Biochemist: Our target is an HTH arsR-type domain-containing protein from bacteria, and the binder is a nanobody.
Target sequence: MIHKALSNKTRSDIMTWLKHPEDHFDEKPYLDQGLSFRTGICVGDIQAKSGLAQSVISSYLLTMQKAGLLESERIGKWTYYRRNEKQIKAFADYVQHQL
Starting nanobody sequence: QVQLQESGGGLVMTGGSLRLSCAVSGRTLDIFAIAWFRQAPGKEREFVSGMIWFGGITYSADSVKDRFTISRDKTKNTVYLQMNSLKPEDTAVYYCAALEFVVDSSGRRVLEVAYWGQGTQVTVSS

Computed backbone of the complex, before any changes:
């Protein structure tokens, strides 16, 4: 059903969307709730953009979080995902110390 | 559990180009980044270029950043290193490496090379 190529493409798409969420999502509903794209993008919006089942998207997001690519925050009944900028910086720092 | 297989090395003249490939197989769920390292005879292994596994974020050593480009085939688990304007000092064995976060003995998450490829020889002749 789900195979490696679809999984790779979808997870790459998620990273792309979360890099510049203003190009992919509408911020107004977030601002109306006192949030912003700095909080992250809710699972529902990610799922809607992907066109895949919510259980599939939730599994991908959890896997990416465990790998250190994403972090999440639960606010009310919704979970928001964003790029893990601390760990991305850790890669930059790792490279700098190896050079 | 993760296997890395480099290919594309060889002999090339100064000013030439090569494209290295790193085929990544096995359990890739924990991979954070893929990087290329190189080791010239009698020297320490040094970082060349790397990228976040699913992101477009890349870093390259200053000595190569204008000449080498790392990229990834999104439909495959293959990472490329496009090497242009090659110089004799680029002669080395090039290694592909998979980086993962691991928990050290003090409980901190640290980024480390979890897997190395076998290497592919690049020789740049005058």
């Amino acid at each position: 059903m789900i195979h490696k190529a679809l999984s790779n493409k979808t997870r790459s798409d998620i990273m792309t969307w979360l890099k510049h969420p203003e190009d992919h999502f509408d911020e107004k509903p977030y601002l109306d709730q006192g949030l912003s794209f700095r909080t992250g993008i809710c699972v529902g919006d990610i799922q809607a953009k992907s066109g895949l089942a919510q259980s599939v998207i939730s599994s991908y997001l959890l896997t990416m979080q465990k790998a250190g690519l994403l972090e999440s925050e639960r606010i009310g009944k919704w979970t928001y995902y964003r790029r893990n900028e601390k760990q991305i910086k850790a890669f930059a720092d790792y490279v700098q110390h190896q050079l | 559990q993760v296997q890395l297989q480099e290919s594309g090395g060889g002999l090339v003249m100064t000013g030439g180009s090569l494209r290295l490939s790193c085929a990544v197989s096995g359990r890739t769920l924990d991979i954070f980044a893929i990087a290329w390292f190189r080791q010239a005879p009698g020297k320490e292994r040094e970082f060349v270029s790397g990228m976040i596994w699913f992101g477009g974020i890349t870093y390259s050593a200053d000595s190569v950043k204008d000449r080498f480009t790392i990229s990834r085939d999104k439909t495959k688990n293959t990472v490329y290193l496009q090497m242009n304007s090659l110089k004799p000092e680029d002669t080395a064995v090039y290694y592909c490496a998979a980086l993962e976060f691991v928990v050290d003995s003090s409980g901190r998450r640290v980024l480390e090379v979890a897997y190395w490829g076998q290497g592919t020889q690049v020789t740049v002749s005058s």
How does this starting design sit on the target? I'm counting residues straight along each chain, not by an antibody scheme.

Structural biologist: In the model, all three CDRs gather around a helical surface of the target, with the target's Phe91 near the center. From CDR1, the binder's Phe32 packs against the target's Gly68, Leu69, Gln87, Ile88 and Phe91. From CDR2, Ile52 and Tyr59 also reach Phe91, while Phe54 sits apart, against Asn8, Arg11 and Ser12. From CDR3, Leu99 and Leu111 pack on Phe91 and Tyr94, and Phe101 covers Gln87 and Ala90. Remember that the structures, and the effect of every replacement, come from comparing a prediction model's interface scores, not from measurements. Whether any of these designs really binds is unknown.

Biochemist: The starting design is the running best, then. Take Phe32 in CDR1, where tyrosine would keep the ring and add a hydroxyl. Briefly: F32Y and binding?

Structural biologist: Predicted to impair it. Phe32 lies against the target's Gly68, Leu69, Gln87, Ile88 and Phe91, a largely greasy patch. The model can't place Tyr32 with confidence, so its new contacts are unknown. The added polarity probably suits this spot poorly. The starting design stays the running best.

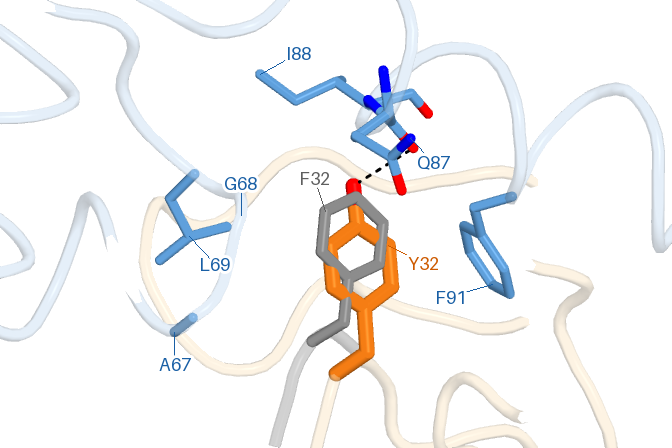
Close-up of F32Y, with the old side chain in gray, the new one in orange, and the target's Ala67, Gly68, Leu69, Gln87, Ile88 and Phe91 in blue. These views use one predicted model apiece and draw its polar contacts as dashes; a bond that most other predictions lack is treated as absent in the text.

Biochemist: Next door is Ala33, also in CDR1 and very small. Say what A33Y does to the interaction with the target.

Structural biologist: It's predicted to loosen the interaction. Ala33 makes one modest contact, with the target's Phe91, and the tyrosine has no reliable placement. My inference is size: a large ring replaces a methyl group in an already occupied part of the interface. This mutant is dropped too.

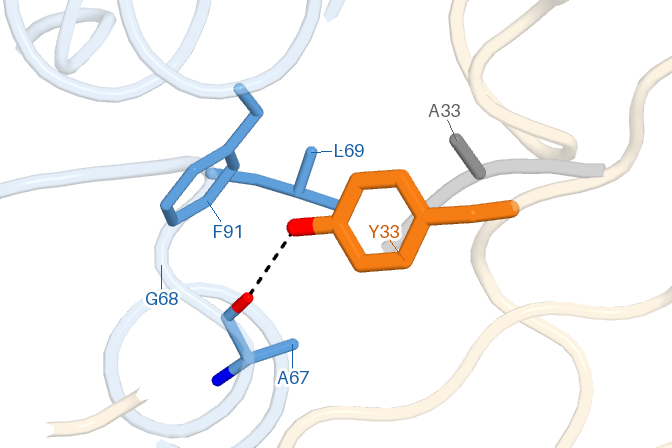
Close-up of A33Y, with the target's Ala67, Gly68, Leu69 and Phe91.

Biochemist: Leu29 is at the start of CDR1. What is the expected binding outcome of L29Y?

Structural biologist: Probably diminished binding. Leu29 packs on the target's Thr63 at the edge of the site. Tyrosine is bigger and more polar, and the model doesn't settle on a position for it. That single old contact doesn't fully explain the drop, so I'd hold any reason loosely. The running best is unchanged.

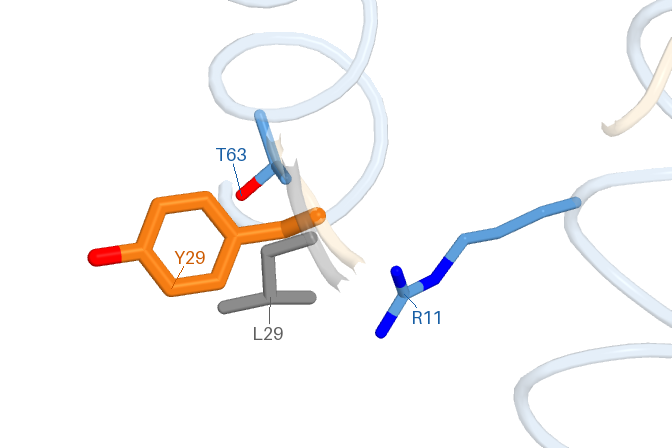
Close-up of L29Y, with the target's Arg11 and Thr63.

Biochemist: Back to position 32, this time with a small polar side chain. True or false: F32S would boost the binder's affinity for the target.

Structural biologist: False; affinity is predicted to go down. Serine has no ring to cover the target's Leu69, Ile88 and Phe91 as Phe32 does, and its own pose is uncertain. The likely cost is lost hydrophobic surface. We keep Phe32 and the starting design.

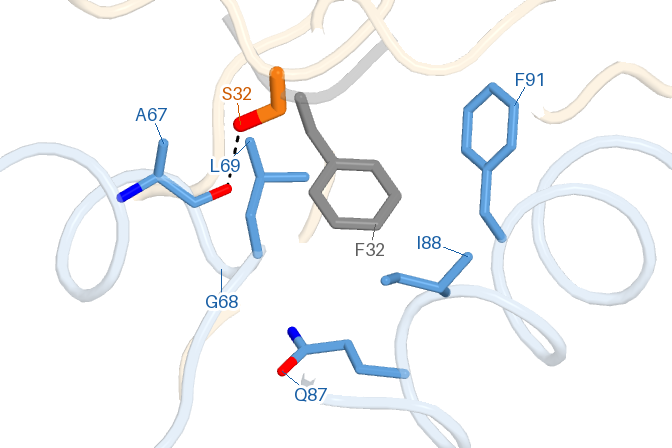
Close-up of F32S, with the target's Ala67, Gly68, Leu69, Gln87, Ile88 and Phe91.

Biochemist: Now CDR2, where Phe54 could also gain a hydroxyl. True or false: compared with the running best, F54Y changes binding to the target very little.

Structural biologist: False; binding is predicted to improve, and by a large margin. Phe54 packs on the target's Asn8, Arg11 and Ser12; Tyr54 packs on Arg11 and Leu69 instead. A ring with a polar edge plausibly suits this mixed neighborhood. Elsewhere, the binder's Arg109 gains a hydrogen bond to the backbone of the target's Lys66, Lys74 pairs backbone to backbone with Lys9, and Thr75 meets Ala5. Leu29 loses Thr63. This mutant becomes the running best.

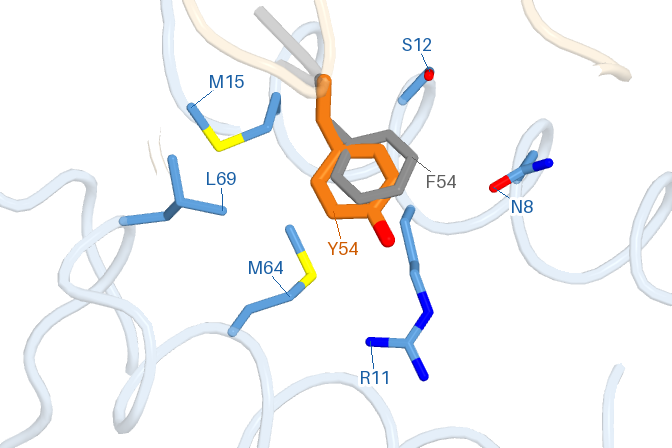
Close-up of F54Y, with the target's Asn8, Arg11, Ser12, Met15, Met64 and Leu69.

Biochemist: Here three replacements come together: two in CDR2, adding bulk at Gly50 and a ring at Met51, and one in CDR3, trimming Leu111. Briefly: G50I/M51Y/L111V and binding?

Structural biologist: Strongly impaired, by the prediction. Gly50 and Met51 only graze the target's Phe91, whereas Leu111 packs on Phe91 and Tyr94. None of the three new side chains is placed confidently. Crowding in CDR2 or the smaller side chain in CDR3 could be to blame, but this mutant can't separate them. The running best still carries F54Y alone.

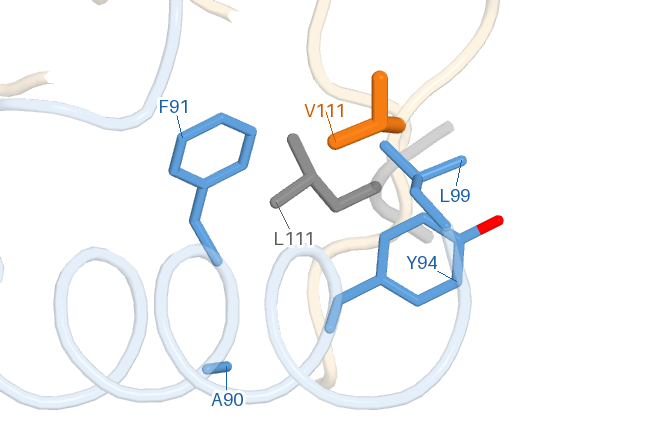
Close-up of L111V from this mutant, with the target's Ala90, Phe91, Tyr94 and Leu99.

Biochemist: Position 54 again, with a small aliphatic side chain in place of the tyrosine. Say what Y54V does to the interaction with the target.

Structural biologist: It's predicted to loosen the interaction badly. Tyr54 packs on the target's Arg11 and Leu69, and valine, with no dependable pose, is too small to cover the same surface. Loss of the aromatic ring is the likely reason. Tyr54 stays.

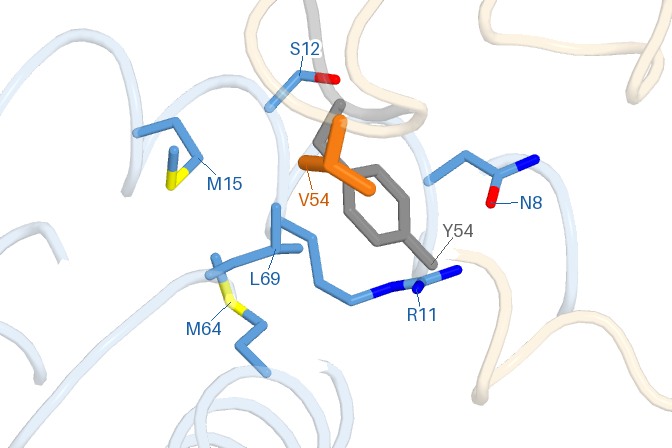
Close-up of Y54V, with the target's Asn8, Arg11, Ser12, Met15, Met64 and Leu69.

Biochemist: Ile52, also in CDR2, could become its isomer leucine: same size, different branching. What is the expected binding outcome of I52L?

Structural biologist: Probably improved binding. Ile52 packs only on the target's Phe91, while Leu52 packs on Leu69, Ile88 and Phe91. The wider hydrophobic contact probably helps. It comes even though Lys74 loses its backbone pairing with Lys9 and Thr75 its contact with Ala5, so those edge contacts look dispensable. The running best now has Leu52 and Tyr54.

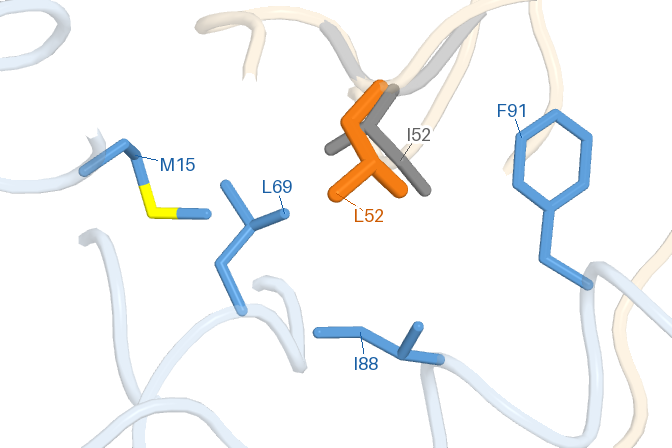
Close-up of I52L, with the target's Met15, Leu69, Ile88 and Phe91.

Biochemist: Another triple: Phe32 in CDR1 becomes glutamine, and in CDR3 Phe101 becomes serine and Arg109 asparagine. True or false: F32Q/F101S/R109N would boost the binder's affinity for the target.

Structural biologist: False; affinity is predicted to go down sharply. Three old contacts are at stake: Phe32 on its greasy patch, Phe101 on the target's Gln87, and Arg109's hydrogen bond to the backbone of Lys66. No replacement has a trustworthy pose. Losing two aromatic rings and a long charged side chain probably hurts, though the shares can't be divided here. The mutant is set aside.

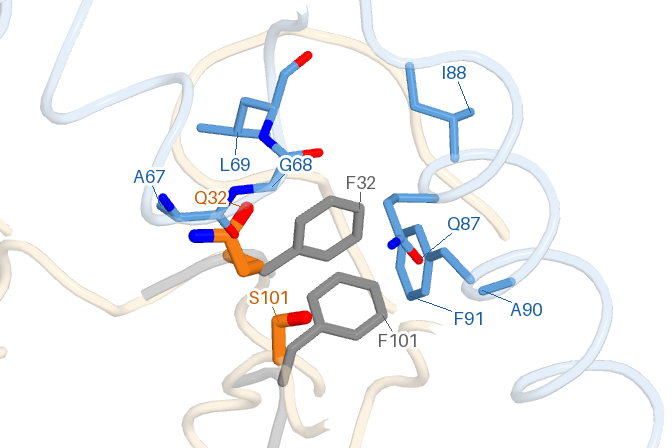
Close-up of F32Q and F101S, laid onto the earlier design's pose, with the target's Ala67, Gly68, Leu69, Gln87, Ile88, Ala90 and Phe91.

Biochemist: Let's take position 101 alone, swapping the ring for an amide. True or false: compared with the running best, F101N changes binding to the target very little.

Structural biologist: True, as far as the model can tell. Phe101 packs on the target's Gln87; Asn101 instead hydrogen-bonds to Gln87 and to the backbone of Ala67. Polar contacts seem to make up for the lost packing. There are small gains elsewhere too, such as the binder's Phe37 on Gln98, but no overall advantage. The running best keeps Phe101.

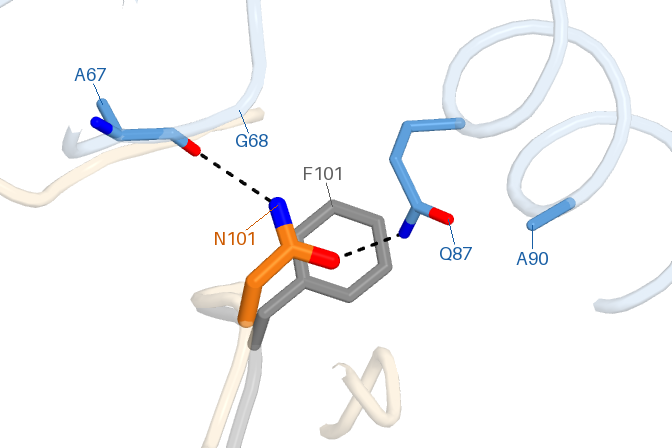
Close-up of F101N, with the target's Ala67, Gly68, Gln87 and Ala90.

Biochemist: Position 52 now holds leucine, and an aromatic would be larger. Briefly: L52Y and binding?

Structural biologist: Strongly impaired, the model predicts. Leu52 nestles against the target's Leu69, Ile88 and Phe91, and Tyr52 finds no confident position there. Greater bulk and a polar hydroxyl are the probable problems among those hydrophobic neighbors. Leu52 is retained.

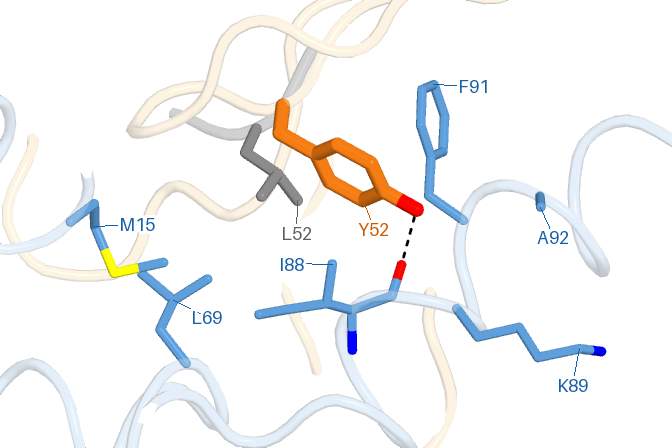
Close-up of L52Y, with the target's Met15, Leu69, Ile88, Lys89, Phe91 and Ala92.

Biochemist: Asp30 in CDR1 carries a negative charge that alanine would remove. Say what D30A does to the interaction with the target.

Structural biologist: Nothing notable; the interaction is predicted to hold. Both Asp30 and Ala30 make only slight contact with the target's Ala67. The charge apparently isn't doing much here. With no gain, the running best keeps Asp30.

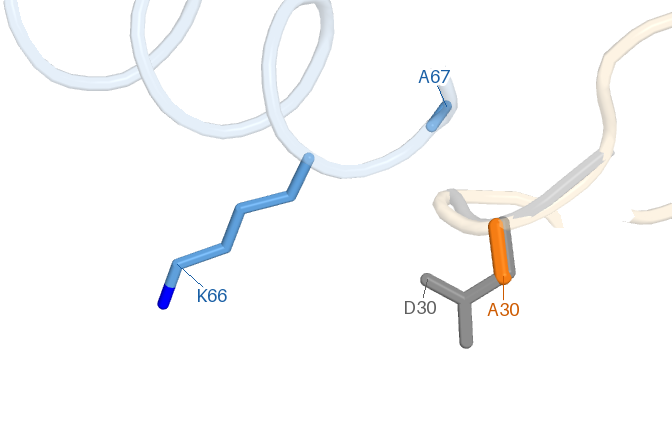
Close-up of D30A, with the target's Lys66 and Ala67.

Biochemist: Serine at 30, then, alongside two hydrophobic swaps in CDR3. What is the expected binding outcome of D30S/V102I/V103F?

Structural biologist: Probably unchanged binding. Ser30 still only brushes the target's Ala67, and positions 102 and 103 have no steady target contact before or after. Side chains that don't engage the target would be expected to matter little, although opposing small effects could be hidden in a triple. It isn't carried forward.

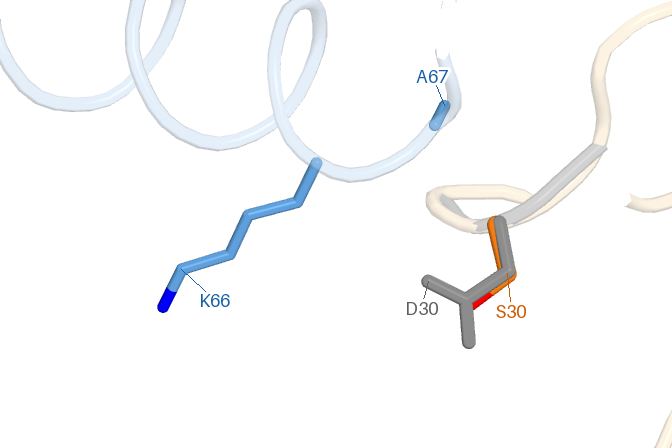
Close-up of D30S from this mutant, with the target's Lys66 and Ala67.

Biochemist: The surroundings have changed since we first looked at position 32, with Leu52 and Tyr54 now in place. True or false: F32Y would boost the binder's affinity for the target.

Structural biologist: False; affinity is predicted to go down, this time by a lot. Phe32 has the same five target neighbors as in the starting design, and Tyr32 again lacks a confident pose. The extra hydroxyl still seems unwelcome on that greasy patch. Phe32 remains.

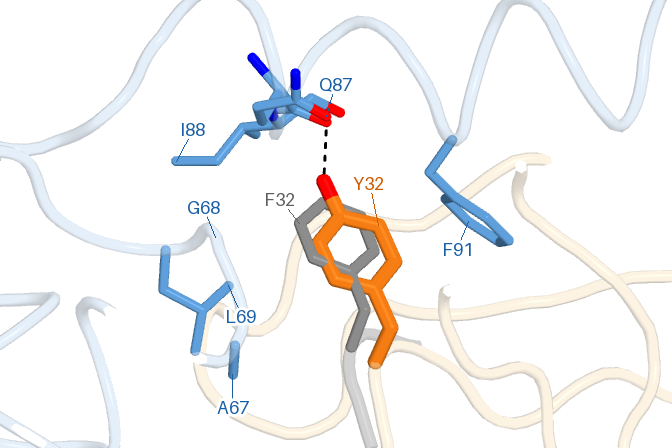
Close-up of F32Y in the design with Leu52 and Tyr54, with the target's Ala67, Gly68, Leu69, Gln87, Ile88 and Phe91.

Biochemist: Arg109 in CDR3 could be cut back to no side chain at all. True or false: compared with the running best, R109G changes binding to the target very little.

Structural biologist: False; binding is predicted to deteriorate severely. Arg109's side chain hydrogen-bonds to the backbone of the target's Lys66. Glycine can't replace that bond and merely grazes Gln87. Tyr54 picks up Asn8, which evidently doesn't compensate. Arg109 is kept.

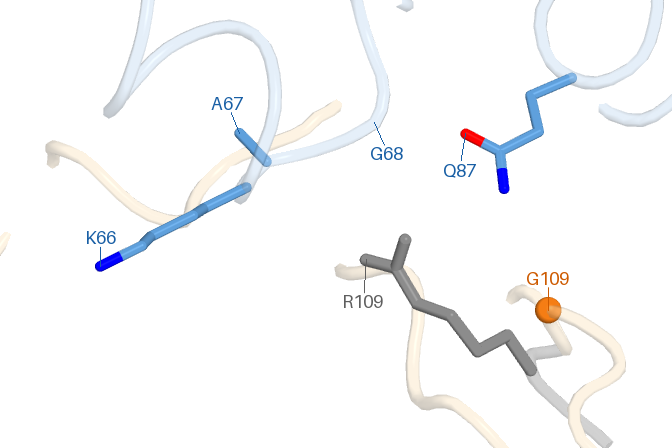
Close-up of R109G, with the target's Lys66, Ala67, Gly68 and Gln87.

Biochemist: Next, a triple that shrinks three side chains: Asp30 in CDR1, and Ile57 and Tyr59 in CDR2. Briefly: D30G/I57S/Y59T and binding?

Structural biologist: Predicted to improve it. Thr59 still packs on the target's Phe91 and Ala92, as Tyr59 does, and adds a hydrogen bond to Gln96. The binder's backbone also gains hydrogen bonds, from Gly56 to Arg83 and from Ser60 to Gln96. Positions 30 and 57 touch the target only lightly before and after. The new polar contacts may explain the gain, but the triple doesn't show which replacement matters. All three join the running best.

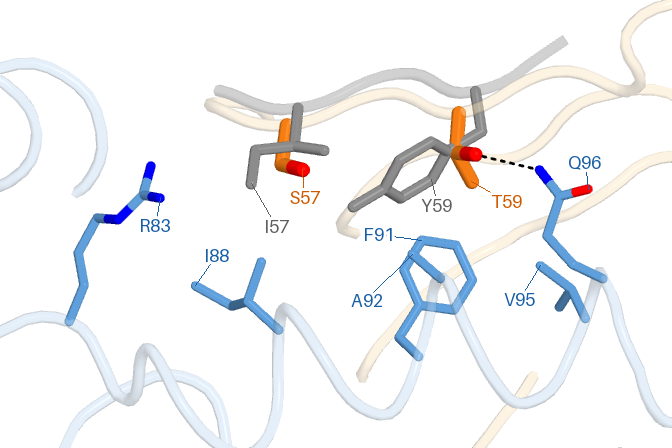
Close-up of Y59T and I57S, with the target's Arg83, Ile88, Phe91, Ala92, Val95 and Gln96.

Biochemist: Glu112, late in CDR3, could trade its charge for a small hydrophobic group. Say what E112V does to the interaction with the target.

Structural biologist: Nothing notable; it's predicted to hold. Glu112 and Val112 both graze the target's Tyr94 and no more, so neither charge nor greasiness seems to count for much. The running best stands.

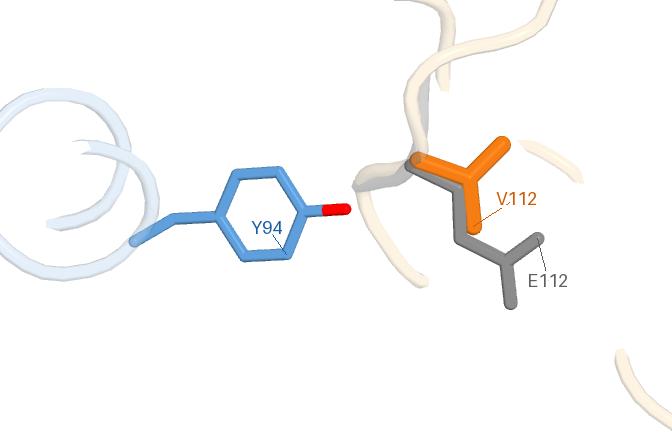
Close-up of E112V, with the target's Tyr94.

Biochemist: And position 32 once more, now that 30, 57 and 59 have changed as well. What is the expected binding outcome of F32Y?

Structural biologist: Probably diminished binding, and greatly so. Phe32 keeps its contacts with Gly68, Leu69, Gln87, Ile88 and Phe91, while Tyr32 still has no confident placement. The same inference holds: this patch prefers a ring without a polar group. The mutant is rejected.

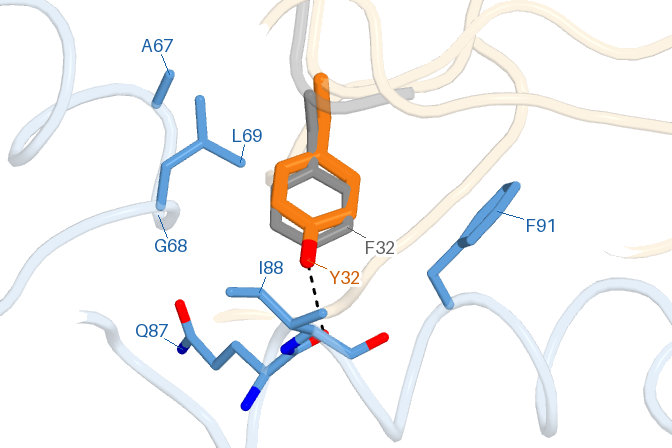
Close-up of F32Y in the design that also carries D30G/I57S/Y59T, with the target's Ala67, Gly68, Leu69, Gln87, Ile88 and Phe91.

Biochemist: So which design comes out on top, and what does it contain?

Structural biologist: The one with D30G/I52L/F54Y/I57S/Y59T, predicted to bind far better than the starting design.
Final nanobody sequence: QVQLQESGGGLVMTGGSLRLSCAVSGRTLGIFAIAWFRQAPGKEREFVSGMLWYGGSTTSADSVKDRFTISRDKTKNTVYLQMNSLKPEDTAVYYCAALEFVVDSSGRRVLEVAYWGQGTQVTVSS

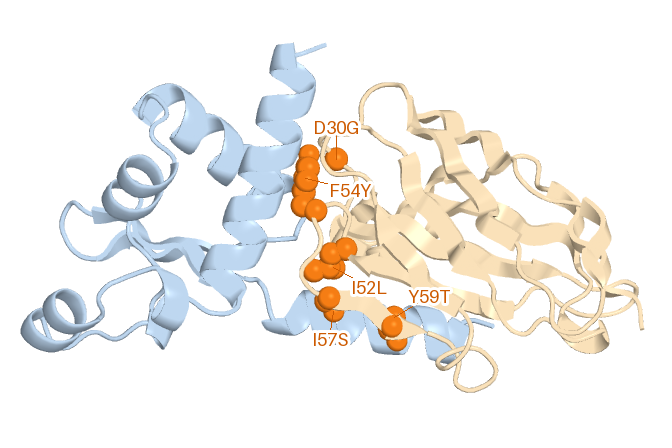
The whole final complex, with the target in pale blue, the binder in pale orange, and the side chains that differ from the start as orange spheres.

Biochemist: What does this target want from a binder?

Structural biologist: The predictions favor a hydrophobic core around the target's Leu69, Ile88 and Phe91, with polar contacts at its rim. Position 32 wants phenylalanine: tyrosine fares worse in three backgrounds, serine fares worse too, and glutamine fails within a triple. Position 52 wants leucine, better than isoleucine and far better than tyrosine. Position 54 wants tyrosine, with phenylalanine and valine both well behind. Position 109 wants arginine, for its bond to the backbone of Lys66; glycine is costly, and asparagine appears only in a failed triple.

Position 101 is more tolerant, since asparagine matches phenylalanine. Small polar residues at 57 and 59 look promising, but they were tried only together with D30G. Positions 30 and 112 seem to matter little.

As for what to avoid, the predictions speak against tyrosine at 29 or 33, and against polar or undersized side chains where the binder covers that core. Be wary of altering 50, 51 and 111 together, since which of them does the harm is unresolved.